The nanobody covered a largely helical face of its target, a plasmid stabilization system protein from Flavobacteriales. Two helices supply aromatic and aliphatic side chains interspersed with polar and charged ones, and a short strand near the N-terminus runs along one edge. All structures and binding outcomes described here were predicted by computation, and none was measured.

Target sequence: MRYNLVILDQAQEEINQAYKYYLEISFSVMKSFDDQLEKAYQSLETNPFFQFRYKRLRALPFKSFPYMIFFDINEEEKVVYIYSVFNTNQSPEKYPDR

Starting nanobody: QVQLVESGGGLVQPGGSLRLSCAASGIISNIDITGWYRQAPGKQRELVARSFDVDLIAYADSVKGRFTISRDNDKSTVYLQMNSLKPEDTAVYYCNIRGRADEETERWISWGQGTQVTVSS

Residues are numbered sequentially along each chain, without an antibody numbering scheme. Each candidate was made from the best design so far, the template, and compared with it. The first template was the starting nanobody, which could not be placed reliably on the target.

Thr105→Phe and Arg107→Ser, both in CDR3, left predicted binding about the same. Phe105 found no consistent partner, and Ser107 only brushed the target's Leu5, Val6, Ile7 and Gln12. The new aromatic ring thus had no evident role, and neither substitution was kept.

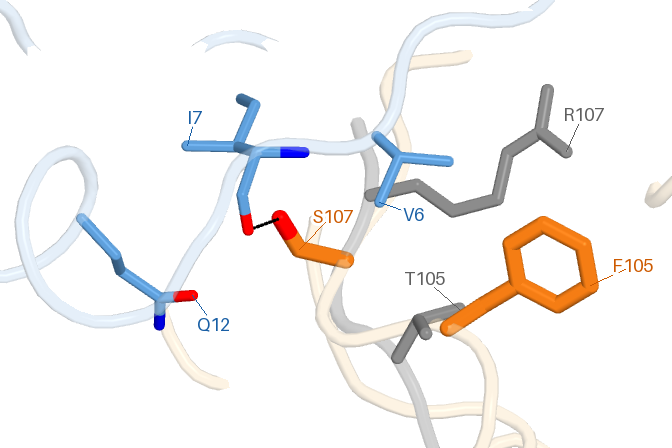
Arg107→Ser and Thr105→Phe near the target's Val6, Ile7 and Gln12, with the old binder laid onto the new pose; old side chains are gray, new ones orange and target residues blue. The close-ups each come from a single predicted structure, whose polar contacts are dashed; a bond that most other predictions lack is treated as absent in the text.

With Phe52→Asp and Tyr59→Arg in CDR2, predicted binding was weaker. Two aromatic side chains became charged ones, but neither design had a trustworthy pose, so contacts could not explain the difference. The template was unchanged.

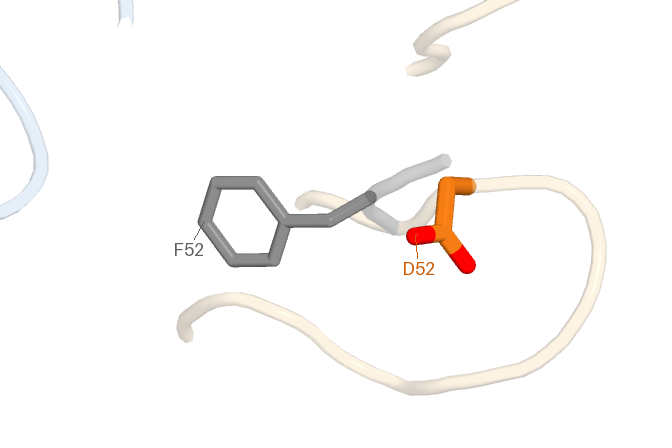
Phe52→Asp, with the old binder laid onto the new pose and no target residue close enough to draw.

Phe52→Leu in CDR2 and Arg107→Phe in CDR3 were predicted to boost binding. The nanobody now had a credible pose, with Leu52 resting against the target's Tyr19 and Phe107 grazing Leu5 and Val6 on its strand. Both substitutions put nonpolar side chains next to largely nonpolar partners, which may have helped, although their shares could not be separated. This candidate became the template.

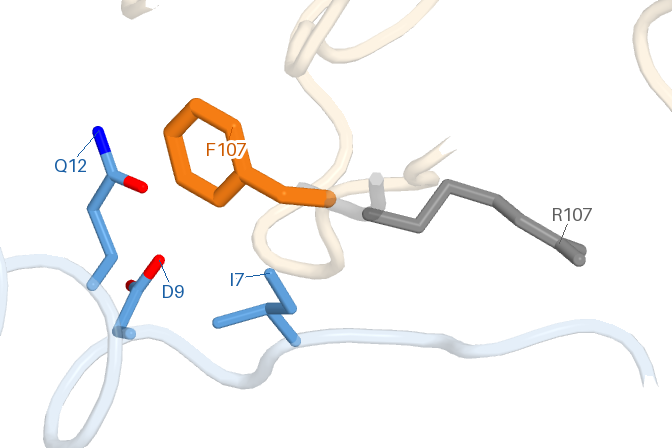
Arg107→Phe beside the target's Ile7, Asp9 and Gln12, with the old binder laid onto the new pose.

Asn96→Phe, at the base of CDR3, was predicted to diminish binding. Asn96 had made only slight contact with the target's Glu38, yet with phenylalanine there the pose became uncertain. A bulky ring may have fitted poorly beside that carboxylate or disturbed the base of the loop. Asn96 was retained.

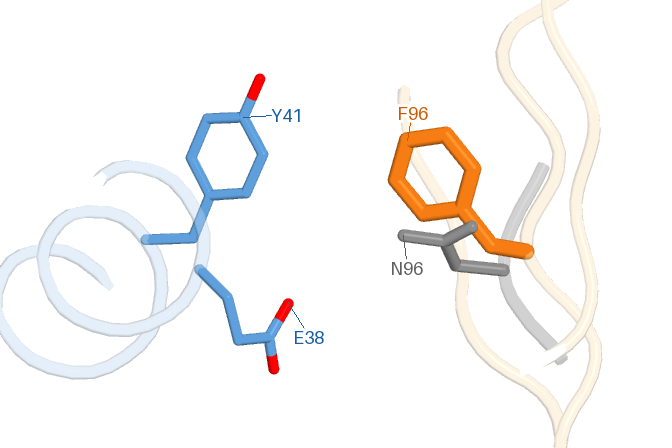
Asn96→Phe with the target's Glu38 and Tyr41.

Tyr59→Met in CDR2 and Thr105→Ser in CDR3 were predicted to be tolerated. Methionine skimmed the target's Phe27 much as tyrosine had, while serine gave up threonine's faint contact with the target's Ile7 and Leu8. Both positions seemed peripheral, and the template stayed as it was.

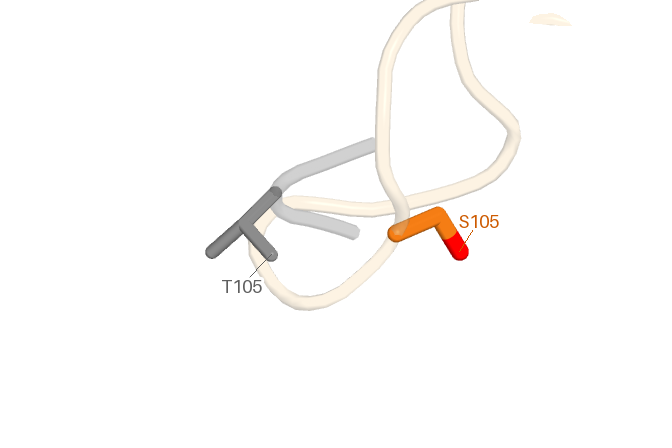
Thr105→Ser, with the old binder laid onto the new pose and no target residue within drawing distance.

Leu56→Ile in CDR2 and Ile109→Val in CDR3 made little difference to predicted binding. Leu56 had lain against the target's Lys20 and Leu23, whereas isoleucine reached only Lys20. Val109 settled against the target's Ile7 and Tyr41, where Ile109 had had no lasting contact, and the nanobody's Arg98 lost a hydrogen bond to the target's Asn16. The gains and losses may have cancelled, and the pair was not adopted.

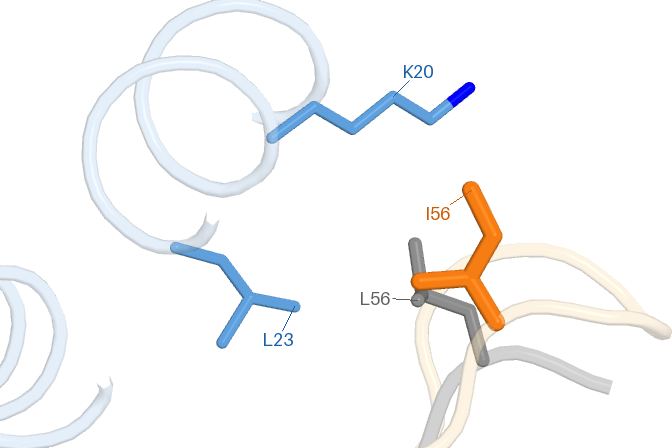
Leu56→Ile next to the target's Lys20 and Leu23.

Trp108→Ala in CDR3 was predicted to be neutral. Either residue made only glancing contact with the target's Leu5, although the nanobody's Arg98 stopped packing against the target's Gln12. That so large a ring could go with so little effect suggested it contributed little to the interface. With nothing gained, the template kept Trp108.

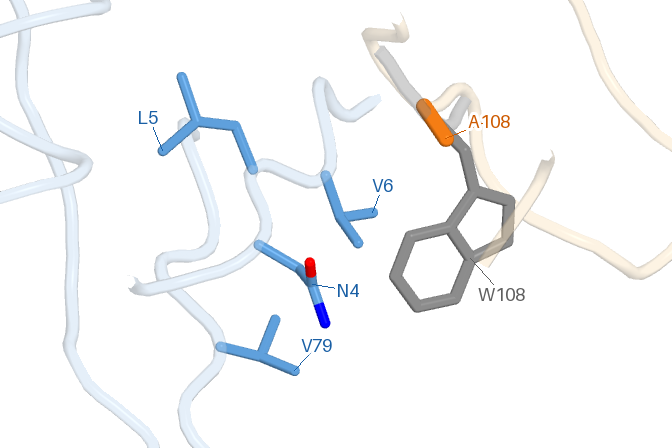
Trp108→Ala with the target's Asn4, Leu5, Val6 and Val79.

Predicted binding was also about level with Asp32→Glu in CDR1 and Leu52→Met in CDR2. Methionine preserved the packing on the target's Tyr19. Asp32 had packed against and hydrogen-bonded to the target's Gln12, but the longer glutamate merely brushed Gln12 and Asn16. The nanobody's Arg98 traded contacts with those two residues for packing on the target's Tyr41, and Phe107 picked up the target's Asp9. This reshuffling was not carried forward.

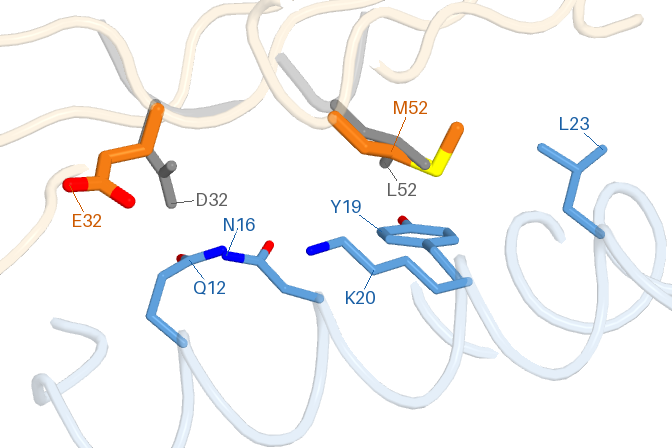
Leu52→Met and Asp32→Glu with the target's Gln12, Asn16, Tyr19, Lys20 and Leu23.

Arg50→Glu in CDR2 and Arg98→Asn in CDR3 were predicted to be severely damaging. Arg50 had packed on the target's Tyr19 and formed a salt bridge with its Asp34, while Arg98 had hydrogen-bonded to its Gln12 and Asn16. Without them, no reliable pose remained. Glutamate would be expected to repel Asp34, and asparagine lacks arginine's reach and charge, so either change could have been responsible. Both arginines stayed.

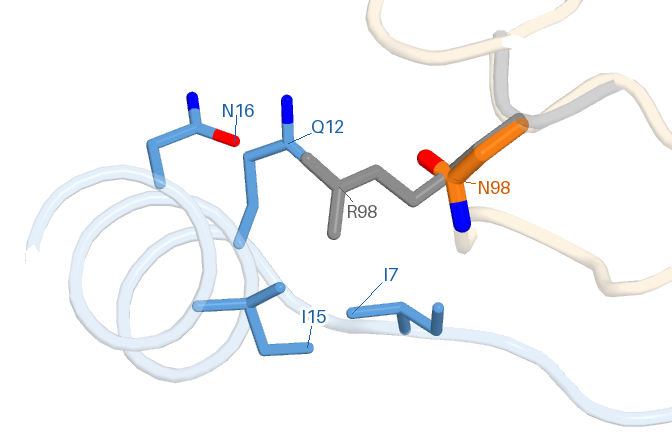
Arg98→Asn near the target's Ile7, Gln12, Ile15 and Asn16, with the variant laid onto the earlier design's pose.

Ala58→Asn in CDR2 and Glu106→Leu in CDR3 gave weaker predicted binding. Ala58 had nestled against the target's Leu23 and Phe27, and Glu106 had lightly touched its Val6, Ile7 and Leu8. The candidate could not be positioned with confidence. A larger, polar amide plausibly suited the nonpolar patch less well than a methyl group did, though Leu106 may also have contributed. Both were discarded.

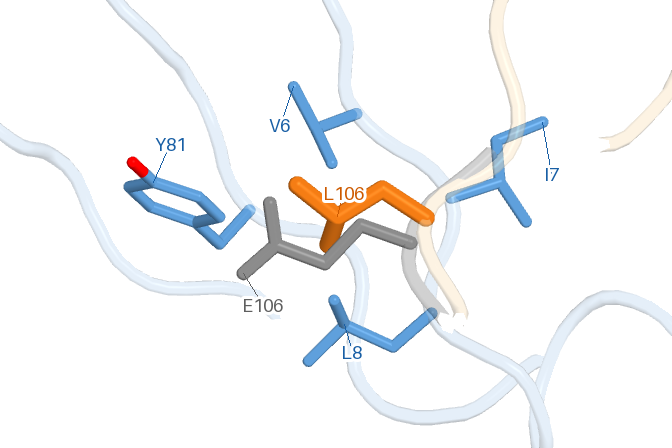
Glu106→Leu beside the target's Val6, Ile7, Leu8 and Tyr81.

With Ile57→Thr in CDR2 and Ile109→Asn in CDR3, predicted binding was much stronger. Neither isoleucine had held a contact, and Thr57 made none either. Asn109, however, hydrogen-bonded to the target's Glu38 and packed on its Tyr41. The nanobody's Arg98 exchanged its packing on the target's Gln12 and its bond to Asn16 for packing and hydrogen bonding with Tyr19, and Arg50 gained contact with the target's Met30.

An amide can donate a hydrogen bond to a carboxylate, which neither isoleucine nor the earlier valine could do. That made Asn109 the likelier contributor, but it was not tested apart from Thr57. Both entered the template.

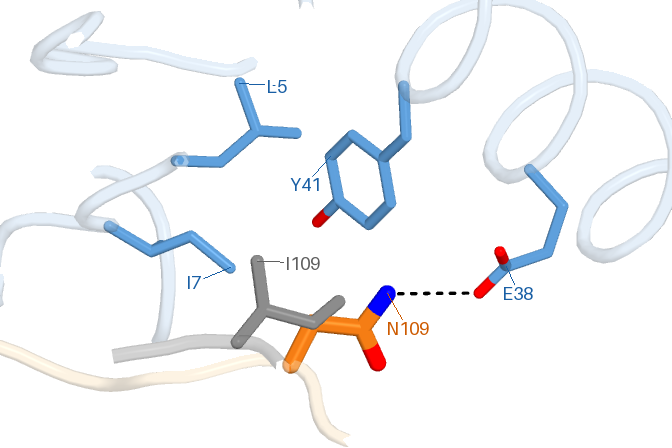
Ile109→Asn with the target's Leu5, Ile7, Glu38 and Tyr41.

Glu106→Gly in CDR3 was predicted to be advantageous. In the current template, Glu106 had packed against the target's Val6 and Leu8, whereas glycine only skimmed Val6 and Ile7. Nearby, the nanobody's Thr105 lost its packing on the target's Asp9, and Arg100 formed a salt bridge with that aspartate. Removing a negative charge and freeing the backbone may have let the loop settle more favorably, which leucine might not have allowed. Gly106 was carried forward.

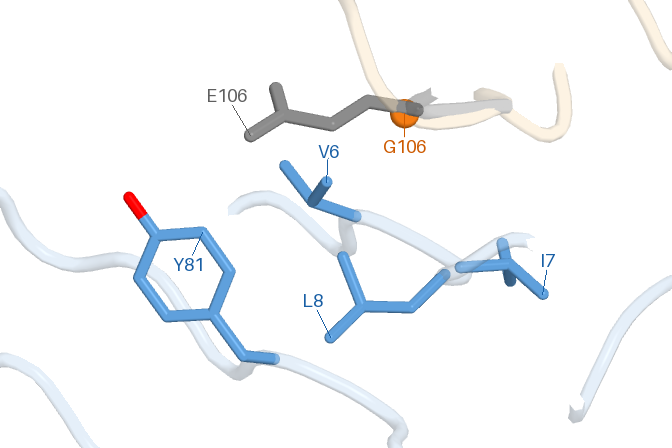
Glu106→Gly alongside the target's Val6, Ile7, Leu8 and Tyr81.

Leu56→Ser in CDR2 and Asn96→Gly in CDR3 were predicted to diminish binding sharply. Serine lost leucine's packing on the target's Lys20 and Leu23, and glycine lost the light touch on its Glu38. CDR1 also loosened, as Asp32 lost its hydrogen bonds to the target's Gln12 and Asn16, and Ile33 came away from Tyr19. New packing by the nanobody's Tyr37, Arg50 and Asp53 apparently did not compensate. Lost nonpolar surface, a less well supported CDR3 or both could have been the cause, and the template stood.

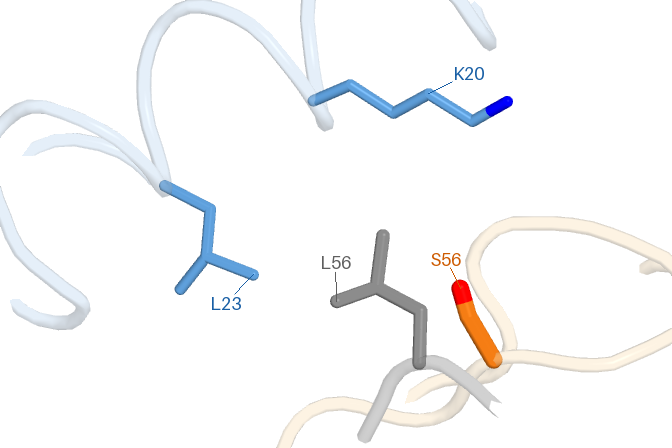
Leu56→Ser near the target's Lys20 and Leu23.

Leu52→Asn and Tyr59→Ile, both in CDR2, made predicted binding stronger. Leu52 had by now been packing on the target's Tyr19, Lys20 and Leu23, and asparagine replaced this with a hydrogen bond to its Asn16. Ile59 brushed the target's Phe27 just as tyrosine had. The nanobody's Arg50 gained packing on the target's Tyr19 and Asp34, and Asp55 on Lys20, while Leu56 lost Leu23. A small neutral amide may have let CDR2 seat more closely, although the credit belonged to the pair. This became the template.

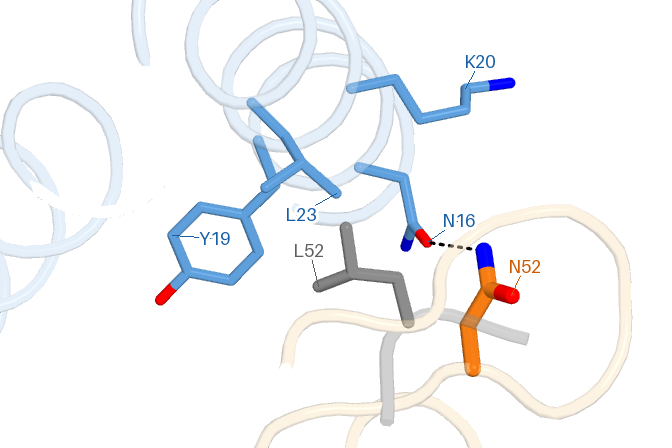
Leu52→Asn with the target's Asn16, Tyr19, Lys20 and Leu23.

Leu56→Glu in CDR2 was predicted to be damaging. Glutamate formed a salt bridge with the target's Lys20, but gave up leucine's packing against Tyr19 and Lys20. The nanobody's Leu47 also lost contact with the target's Lys31, and Arg50 lost its packing on Asp34 and its salt bridge to Glu38. An exposed ion pair was apparently a poor exchange for nonpolar contact, consistent with the earlier isoleucine and serine candidates. Leu56 remained.

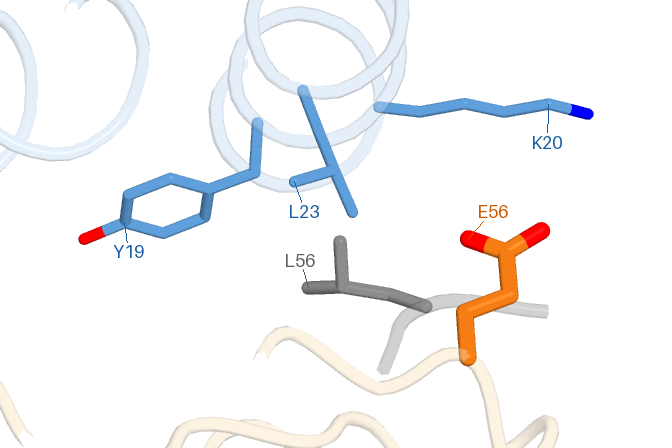
Leu56→Glu against the target's Tyr19, Lys20 and Leu23.

Asp32→Asn in CDR1 and Asp53→Pro in CDR2 left predicted binding far weaker. Asn32 preserved aspartate's hydrogen bonds to the target's Gln12 and Asn16. Pro53 grazed Asn16, where Asp53 had had no regular partner. Although Leu56 regained the target's Leu23, Arg50 lost its packing on Met30 and Asp34 and its salt bridge to Glu38. Proline's constrained backbone may have distorted CDR2, but the removal of negative charges could also have mattered. Neither substitution was kept.

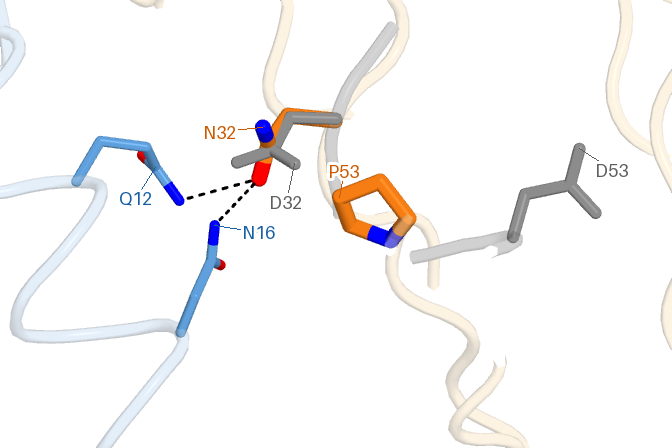
Asp32→Asn and Asp53→Pro with the target's Gln12 and Asn16.

The best design overall carried Phe52→Asn, Ile57→Thr, Tyr59→Ile, Glu106→Gly, Arg107→Phe and Ile109→Asn. Its predicted binding was much stronger than that of the starting nanobody, and its interface was modelled with confidence.

Final nanobody: QVQLVESGGGLVQPGGSLRLSCAASGIISNIDITGWYRQAPGKQRELVARSNDVDLTAIADSVKGRFTISRDNDKSTVYLQMNSLKPEDTAVYYCNIRGRADEETGFWNSWGQGTQVTVSS

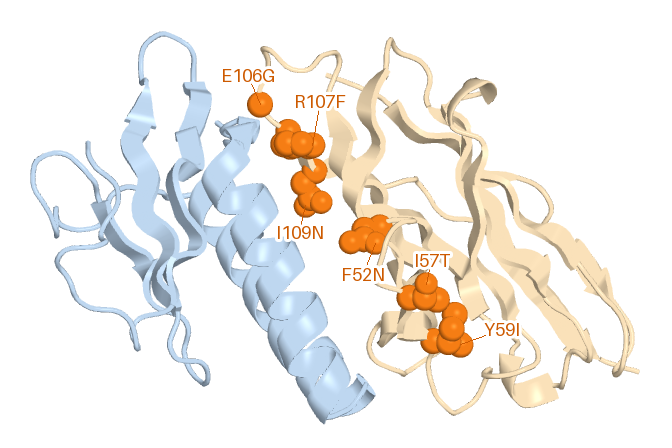
The whole final complex, with the target pale blue, the binder pale orange and side chains that differ from the start as orange spheres.

The predictions favored positive charges and hydrogen-bond donors facing the target's acidic residues. The nanobody's Arg50 and Arg98 formed salt bridges with the target's Asp34 and Glu38 while packing on Tyr19, and Arg100 paired with Asp9. Asn109 and framework Trp111 hydrogen-bonded to Glu38, and framework Tyr37 to Asp34. Short polar side chains, the nanobody's Asp32 and Asn52, suited the target's Gln12 and Asn16 region, and Asp55 paired with its Lys20.

Around these, the predictions favored nonpolar packing from the nanobody's Ile33 and Leu56 near the target's Tyr19, and from Leu47, Ala58 and Ala60 near its Phe27. At the strand edge they favored a flexible Gly106 beside Phe107, whose backbone hydrogen-bonded to the backbone of the target's Ile7. Nanobody positions 59, 105 and 108 appeared permissive.

The clearest changes to avoid were a bulky ring at nanobody position 96 and an acidic side chain at 56. On evidence from pairs only, the predictions also argued against replacing the arginines at 50 and 98, putting a polar residue at 58, shrinking 56 and 96 together, or introducing proline at 53.